The surface covered by the binder lies on a TonB C-terminal domain-containing protein from Pseudoalteromonas. It consists mainly of a loop near the N-terminus and a second loop that runs into a helix, where nonpolar side chains sit among lysines. The binder is an antibody Fv. Every structure and binding outcome described here is computed rather than measured.

Target sequence: MKIQLLIGLLILGSCWGAAAKTVYADIKSTQLSPSIETSIWQKKGNITPKYPLALAKRKLAGCTVFKVMVDADGKTDDIEQIASIPSKKLAKHAKQLIKSWQWSPVDTQHLGREEKLMRIDFCLGGADLADAQMRCEAQAKLDCE

Starting Fv: VH: QVQLQESGPGLVKPSETLSLTCTVSGFSINDYLLHWVRQAPGKGLEWLGVITTDQFTFYNTPFTSRLTISVDTSKNQFSLKLSSVTAADTAVYYCARDDSSYFDHWGQGTLVTVSS VL: EIVLTQSPDFQSVTPKEKVTITCRASQSVSNSLHWYQQKPDQSPKLLIKHASTLVSGIPSRFSGSGSGTDFTLTINSLEAEDAATYYCQQALFLPLTFGQGTKLEIK

Here is the predicted structure of the unmutated complex.
């Protein structure tokens, strides 16, 4: 009786080493300049960015910074990488996300060309989706270096 | 010859856990991303989740609280558990191998019916 | 999630005709868009990967084109065996998503 229980516990114990871990992901974009109050263009809509599969499968997370030129018609004209920490792969996917953005005027009477400094954070971890979002907001306040 | 085969009970009662196993051959499960996809009768394909080569899982949003994907490397198998099932979970369940973001090989599929 | 909208939902087609199926994504998926064929009572089969690359062993009458948000699957001369449901799939972003499907039948 006692020996059979010990054998059963040993078998169950050996299975613990293969347990999969659920990962939660979030992406946060931050306009570093100009301030919201002085912006000509604002990002249109409430499209929630989705985590790239290529980053998720490699567990890549971090931060990126770009110069983004928005022309007088509200179209993205140029995207220049400033930082991609820790991996250049983040910048590749962040650029794709920036290309997907649409712009609307803050004031339809004041249109023009605008240079923006944009930060995008790729965040992995957390106990659930809400915790992952809070951790990503905290990460976005740290230096991207 | 790459092959995937789903197995498990075809009938599950409401509120219970649906449990399936995918047995693979012709490759090591440690070398590829592995996915579960389902298809309700007469409906389209719905992606459920993926397990990575280092055993992290990502689930489709509606399933994050109910779905568990795991692997048994010694048996070259990976599994799906979906808890608290309802009639809406009645579907054909497929396992699939991911090669560079596309599903190059699929299992034959197994129908799971949830019936009260 | 990224919504993929296929057109048409259904088409009845005469053999040897050219068939065009479109897939529109709600956001750019670059070229990470794949096409699958599913015959009745079978699992899906990969036809086209990365928008335009024909998979080895798939007949050359199948082709794919597009990038970003607008994609097309073309069957240049339909054969009876091509009667199936066709799905597009984006795999750039999680969650992975499929189009609703396009069912082709032979007249």
């Amino acid at each position: 009786m006692k020996i059979q229980l010990l054998i059963g516990l040993l078998i169950l114990g050996s299975c613990w080493g293969a347990a999969a871990k659920t990962v939660y992901a979030d992406i946060k974009s931050t306009q570093l300049s100009p301030s919201i109050e002085t912006s000509i263009w604002q990002k249109k809509g409430n499209i929630t960015p989705k985590y790239p599969l290529a980053l998720a499968k490699r567990k890549l997370a971090g931060c990126t910074v770009f110069k983004v030129m928005v022309d007088a018609d509200g179209k993205t004209d140029d995207i220049e990488q400033i930082a991609s920490i820790p991996s250049k792969k983040l910048a590749k996917h962040a650029k794709q996300l920036i290309k997907s953005w649409q712009w609307s005027p803050v004031d339809t009477q004041h249109l023009g060309r605008e240079e923006k400094l944009m930060r995008i954070d790729f965040c992995l971890g957390g106990a659930d989706l809400a915790d992952a979002q809070m951790r990503c907001e905290a990460q976005a306040k740290l230096d991207c270096e | 010859q790459v092959q995937l085969q789903e197995s498990g009970p075809g009938l599950v009662k409401p509120s219970e856990t649906l449990s399936l196993t995918c047995t693979v051959s012709g490759f090591s499960i440690n070398d590829y991303l592995l996915h579960w996809v389902r298809q309700a009768p007469g409906k389209g394909l719905e992606w459920l989740g993926v397990i990575t080569t280092d055993q992290f899982t990502f689930y489709n949003t509606p399933f994050t609280s109910r779905l568990t994907i795991s692997v048994d490397t010694s048996k070259n198998q990976f599994s799906l558990k979906l808890s608290s099932v309802t009639a809406a979970d009645t579907a054909v369940y497929y396992c699939a191998r991911d090669d560079s973001s596309y599903f190059d090989h699929w299992g034959q599929g197994t129908l799971v019916t949830v019936s009260s | 999630e990224i919504v993929l909208t296929q057109s048409p939902d259904f088409q009845s087609v005469t053999p040897k005709e050219k068939v065009t199926i479109t897939c529109r994504a709600s956001q750019s998926v670059s070229n990470s868009l794949h096409w699958y064929q599913q015959k009745p009572d079978q699992s899906p089969k990969l036809l086209i990967k990365h928008a335009s690359t024909l998979v080895s062993g798939i007949p050359s009458r199948f082709s794919g084109s597009g990038s970003g948000t607008d994609f097309t699957l073309t069957i240049n001369s339909l054969e009876a065996e091509d009667a199936a449901t066709y799905y597009c799939q984006q795999a750039l972003f999680l969650p992975l998503t499929f189009g609703q499907g396009t069912k082709l039948e032979i007249k």

The prefixes H: and L: mark heavy- and light-chain residues, numbered sequentially along each chain; target residues carry no prefix. Each variant is compared with the parent sequence, the best design up to that point.

## Variant 1: H:Phe58 to isoleucine

The variant with isoleucine in place of H:Phe58 shows greatly reduced predicted binding. In the parent sequence, this CDR-H2 ring rests against Val23, Ala56 and Leu124, bridging separate stretches of the target. With isoleucine, the Fv cannot be placed reliably, which suggests that a smaller, branched side chain is a poor stand-in for the ring.

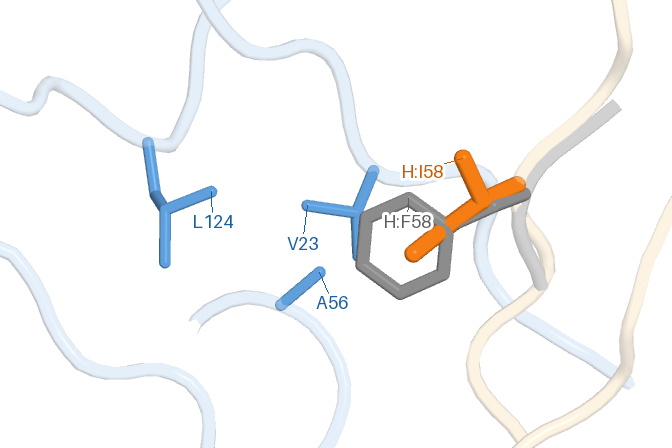
Isoleucine (orange) in place of H:Phe58 (gray), with target residues Val23, Ala56 and Leu124 in blue. Here and below, any dashes link polar atoms that lie close in one sampled model; the text counts only contacts that most of the models share.

## Variant 2: H:Thr57 to lysine

For lysine in place of H:Thr57, binding is expected to fall sharply. This CDR-H2 threonine pairs its backbone with Lys21 and Val23, and makes further hydrogen bonds to Thr22 and the Lys21 main chain. The variant yields no dependable complex. A long side chain may not fit where the backbones run so close.

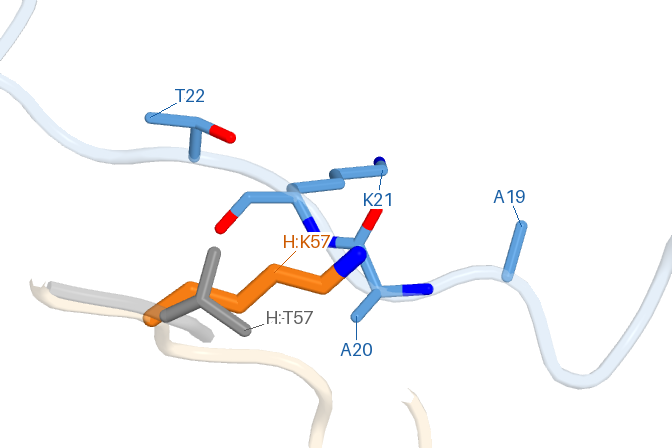
Lysine in place of H:Thr57, overlaid on the parent pose beside Ala19, Ala20, Lys21 and Thr22.

## Variant 3: H:Thr57 to glutamine

With glutamine in place of H:Thr57, the Fv is predicted to be a far inferior binder. The hydrogen-bonded pairing with Lys21 and Val23 again gives way to an uncertain placement. Because glutamine is neutral, length is a likelier shared cause than charge.

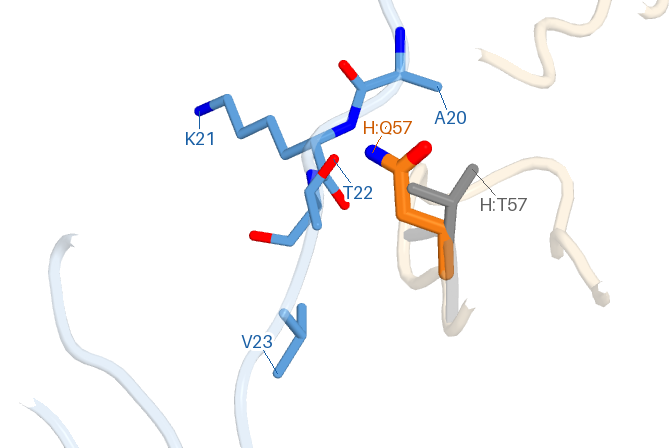
Glutamine in place of H:Thr57, overlaid on the parent pose beside Ala20, Lys21, Thr22 and Val23.

## Variant 4: L:Leu94 to glutamate

For glutamate in place of L:Leu94, the computed binding outlook is strongly negative. The leucine, in CDR-L3, lies against Leu53 while its backbone bonds to that of Tyr51. No trustworthy arrangement emerges with glutamate, plausibly because burying a carboxylate against a nonpolar side chain is costly.

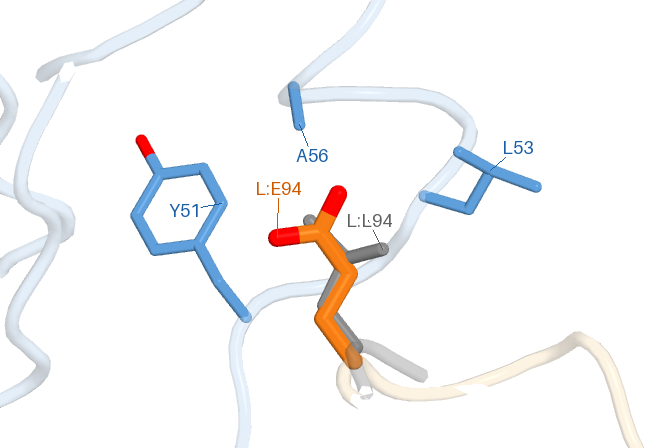
Glutamate in place of L:Leu94, overlaid on the parent pose beside Tyr51, Leu53 and Ala56.

## Variant 5: L:Leu92 to glutamate

Glutamate in place of L:Leu92 is predicted to enhance binding. Both residues make the same main-chain hydrogen bond from CDR-L3 to Leu53, so the contacts do not explain the gain. A negative charge may simply suit this lysine-rich surface. The substitution is carried forward.

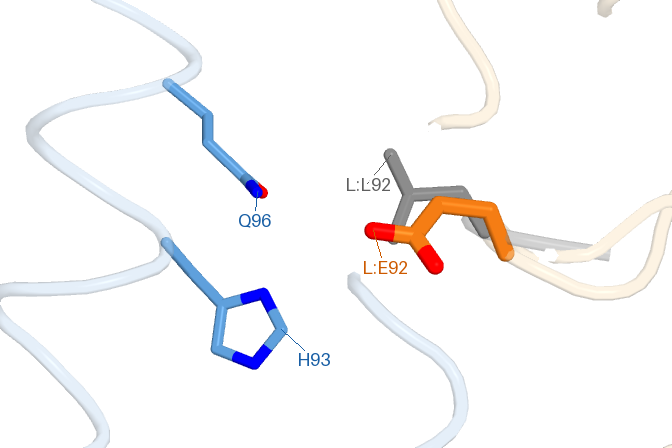
Glutamate in place of L:Leu92, shown with target His93 and Gln96.

## Variant 6: L:Phe93 to tyrosine

Tyrosine in place of L:Phe93 gives predicted binding on par with the parent sequence. Either ring at this CDR-L3 position leans on Lys50 and Pro52, and the added hydroxyl appears to contribute little. Phenylalanine stays.

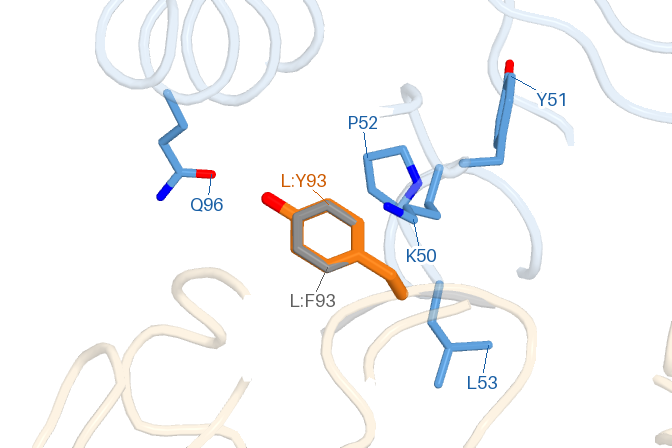
Tyrosine in place of L:Phe93, shown with Lys50, Tyr51, Pro52, Leu53 and Gln96.

## Variant 7: L:Leu94 to valine

The variant with valine in place of L:Leu94 shows reduced binding in the model. Valine keeps both the backbone bond to Tyr51 and the contact with Leu53, leaving no obvious cause. Taken with the glutamate result, this suggests that both the nonpolar character and the reach of leucine matter. Leucine is retained.

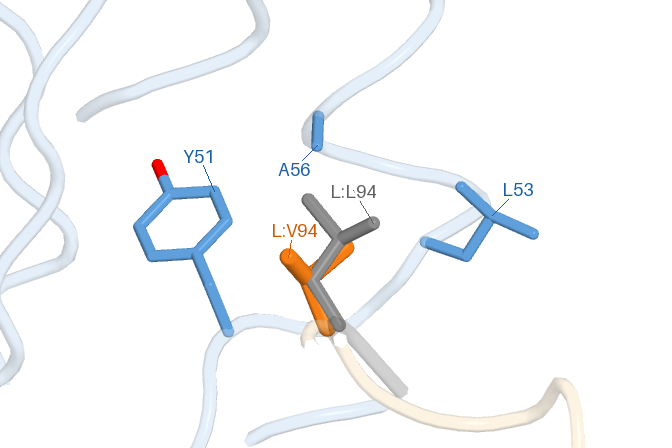
Valine in place of L:Leu94, shown with Tyr51, Leu53 and Ala56.

## Variant 8: H:Asp98 to glutamate

For glutamate in place of H:Asp98, binding is expected to hold. The CDR-H3 aspartate only grazes Leu53, whereas the longer glutamate forms a salt bridge with Lys57; elsewhere, H:Gln55 gains contact with Ala20. The cost of desolvating the charges may offset their attraction. The substitution is not kept.

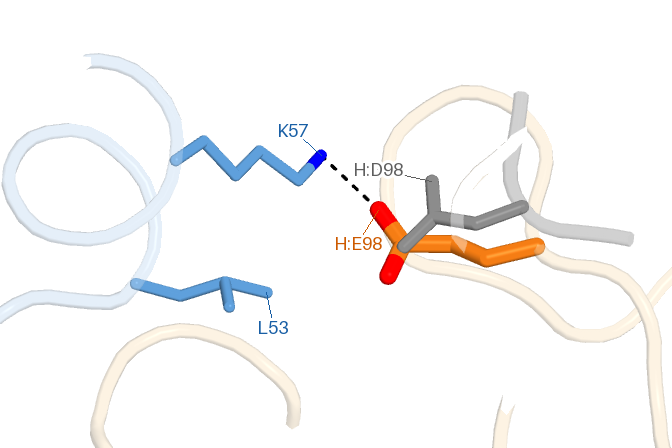
Glutamate in place of H:Asp98, shown with Leu53 and Lys57.

## Variant 9: H:Thr57 to alanine

With alanine in place of H:Thr57, the Fv is predicted to be a superior binder. Alanine gives up the side-chain hydrogen bonds that threonine makes, in the current parent, to the Lys21 and Thr22 main chain. Backbone pairing with Lys21 and Val23 persists, and framework residue H:Ile69 gains a backbone bond to Ala20. Given the lysine and glutamine results, small size seems to matter more here than a polar group. The substitution joins L:Glu92 in the parent sequence.

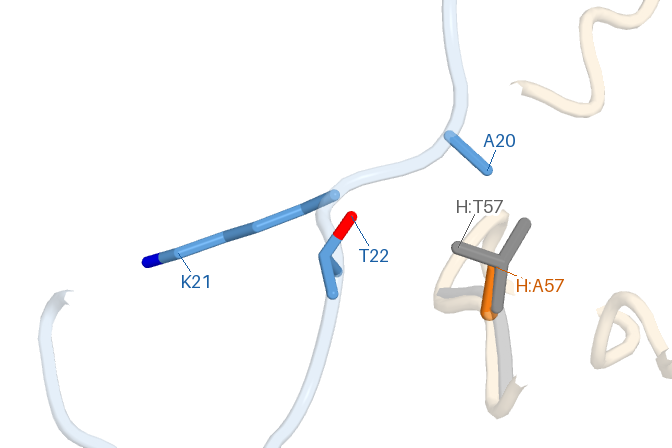
Alanine in place of H:Thr57, shown with Ala20, Lys21 and Thr22.

## Variant 10: L:Ser30 to valine

For valine in place of L:Ser30, the computed binding outlook is neutral. The CDR-L1 serine has no persistent contact with the target, and valine merely brushes Gln96. The position seems too peripheral for this change to register, and serine remains.

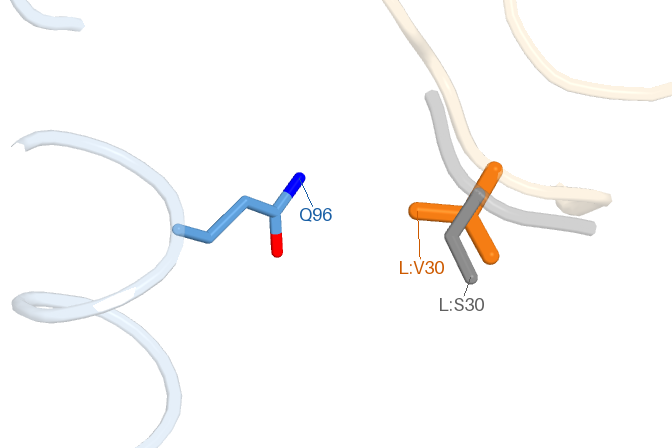
Valine in place of L:Ser30, shown with Gln96.

## Variant 11: H:Phe58 to leucine

Leucine in place of H:Phe58 gives a predicted binder far poorer than the parent sequence. The ring now contacts Val23 and Ala56, while leucine retains only Val23. Hydrophobicity alone appears insufficient without the span to join loop and helix. The variant is set aside.

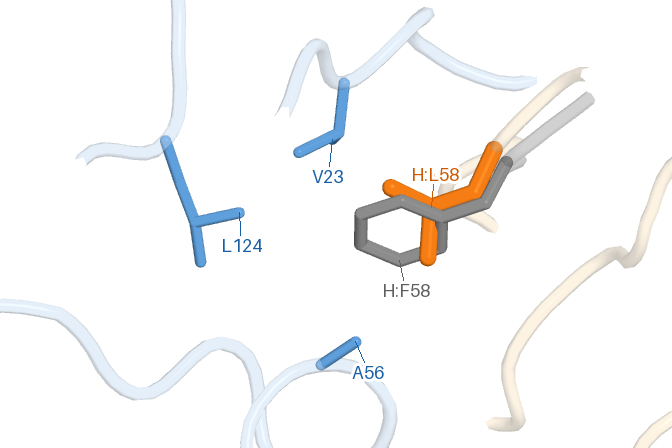
Leucine in place of H:Phe58, shown with Val23, Ala56 and Leu124.

## Variant 12: H:Phe58 to isoleucine in the current parent

The variant with isoleucine in place of H:Phe58, now alongside L:Glu92 and H:Ala57, shows greatly reduced predicted binding. This time the complex can be modelled, but isoleucine only skims Val23 and Ala56, where the ring sits snugly. This supports a need for the broad aromatic surface, and phenylalanine is kept.

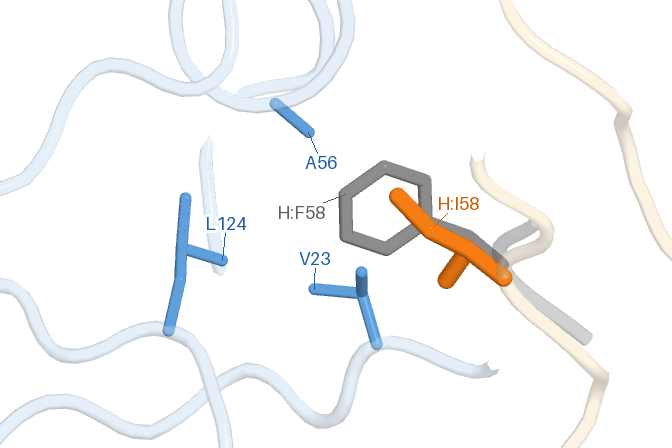
Isoleucine in place of H:Phe58, shown with Val23, Ala56 and Leu124.

## Variant 13: H:Phe56 to leucine

For leucine in place of H:Phe56, binding is expected to rise. Both side chains at this CDR-H2 position nestle among Lys21, Val23 and Lys59, so the partners alone do not account for the difference. The more compact leucine may fit better between the aliphatic stems of the lysines. The substitution is carried forward.

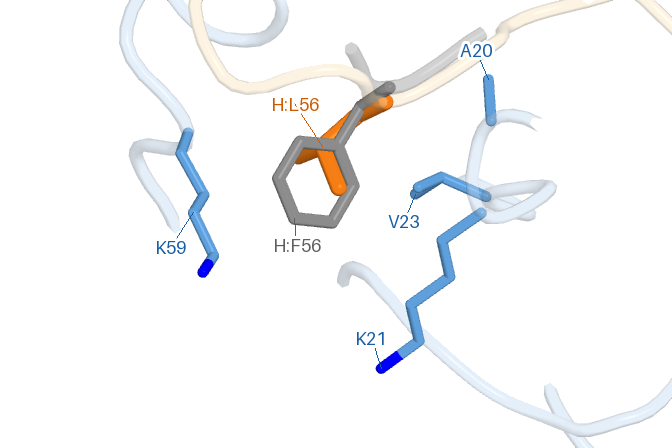
Leucine in place of H:Phe56, shown with Ala20, Lys21, Val23 and Lys59.

## Variant 14: H:Ser101 to aspartate

With aspartate in place of H:Ser101, the Fv is predicted to be an equivalent binder. The CDR-H3 serine has marginal contact with Leu53; aspartate engages it more fully and adds a salt bridge to Lys57. As at H:98, pairing with this lysine brings no evident net benefit, and serine stays.

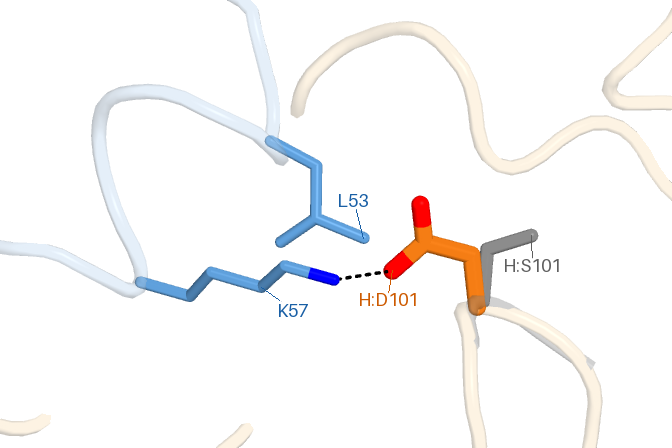
Aspartate in place of H:Ser101, shown with Leu53 and Lys57.

## Variant 15: H:Asp54 to tyrosine

For tyrosine in place of H:Asp54, the computed binding outlook is neutral. The CDR-H2 aspartate scarcely reaches Lys59, whereas tyrosine lies against Arg58 and Lys59. The added packing may be balanced by the loss of a negative charge near these basic residues. Aspartate is retained.

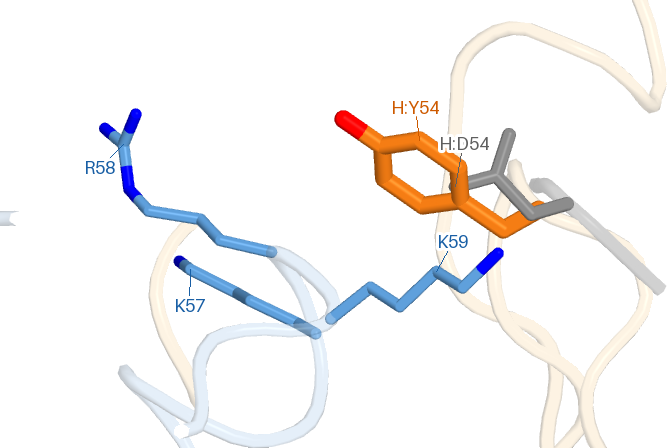
Tyrosine in place of H:Asp54, shown with Lys57, Arg58 and Lys59.

## The resulting design

The best design overall is variant 13, which combines L:Glu92, H:Ala57 and H:Leu56 and is predicted to bind far better than the starting Fv.

Final Fv: VH: QVQLQESGPGLVKPSETLSLTCTVSGFSINDYLLHWVRQAPGKGLEWLGVITTDQLAFYNTPFTSRLTISVDTSKNQFSLKLSSVTAADTAVYYCARDDSSYFDHWGQGTLVTVSS VL: EIVLTQSPDFQSVTPKEKVTITCRASQSVSNSLHWYQQKPDQSPKLLIKHASTLVSGIPSRFSGSGSGTDFTLTINSLEAEDAATYYCQQAEFLPLTFGQGTKLEIK

Its confidently modelled interface extends into the heavy-chain framework. H:Ile69 and H:Val71 form backbone hydrogen bonds with Ala20 and Ala18, respectively, while H:Asp72 meets Gly17 and H:Ser74 meets Trp16.

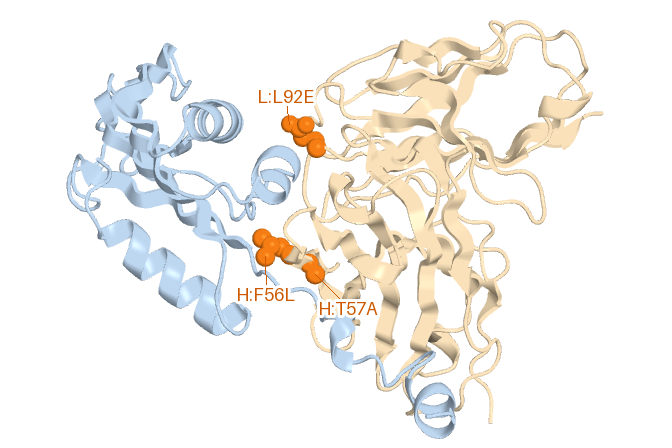
The whole final complex, with the target in pale blue, the Fv in pale orange and the substituted side chains as orange spheres.

## What the predictions favor

The interface is carried by CDR-H2, paired with the Lys21–Val23 backbone, and by CDR-L3, paired with Tyr51 and Leu53. In CDR-H2, the predictions favor leucine over phenylalanine at H:56, a small residue such as alanine at H:57, and the phenylalanine ring at H:58. In CDR-L3, they favor glutamate at L:92, phenylalanine or tyrosine at L:93, and leucine at L:94.

They disfavor long polar side chains at H:57, branched aliphatic replacements at H:58, and an acidic or shorter residue at L:94. Salt bridges to Lys57 and added contacts from H:54 or L:30 leave predicted binding about the same; the gains come from side chains within the backbone-paired segments.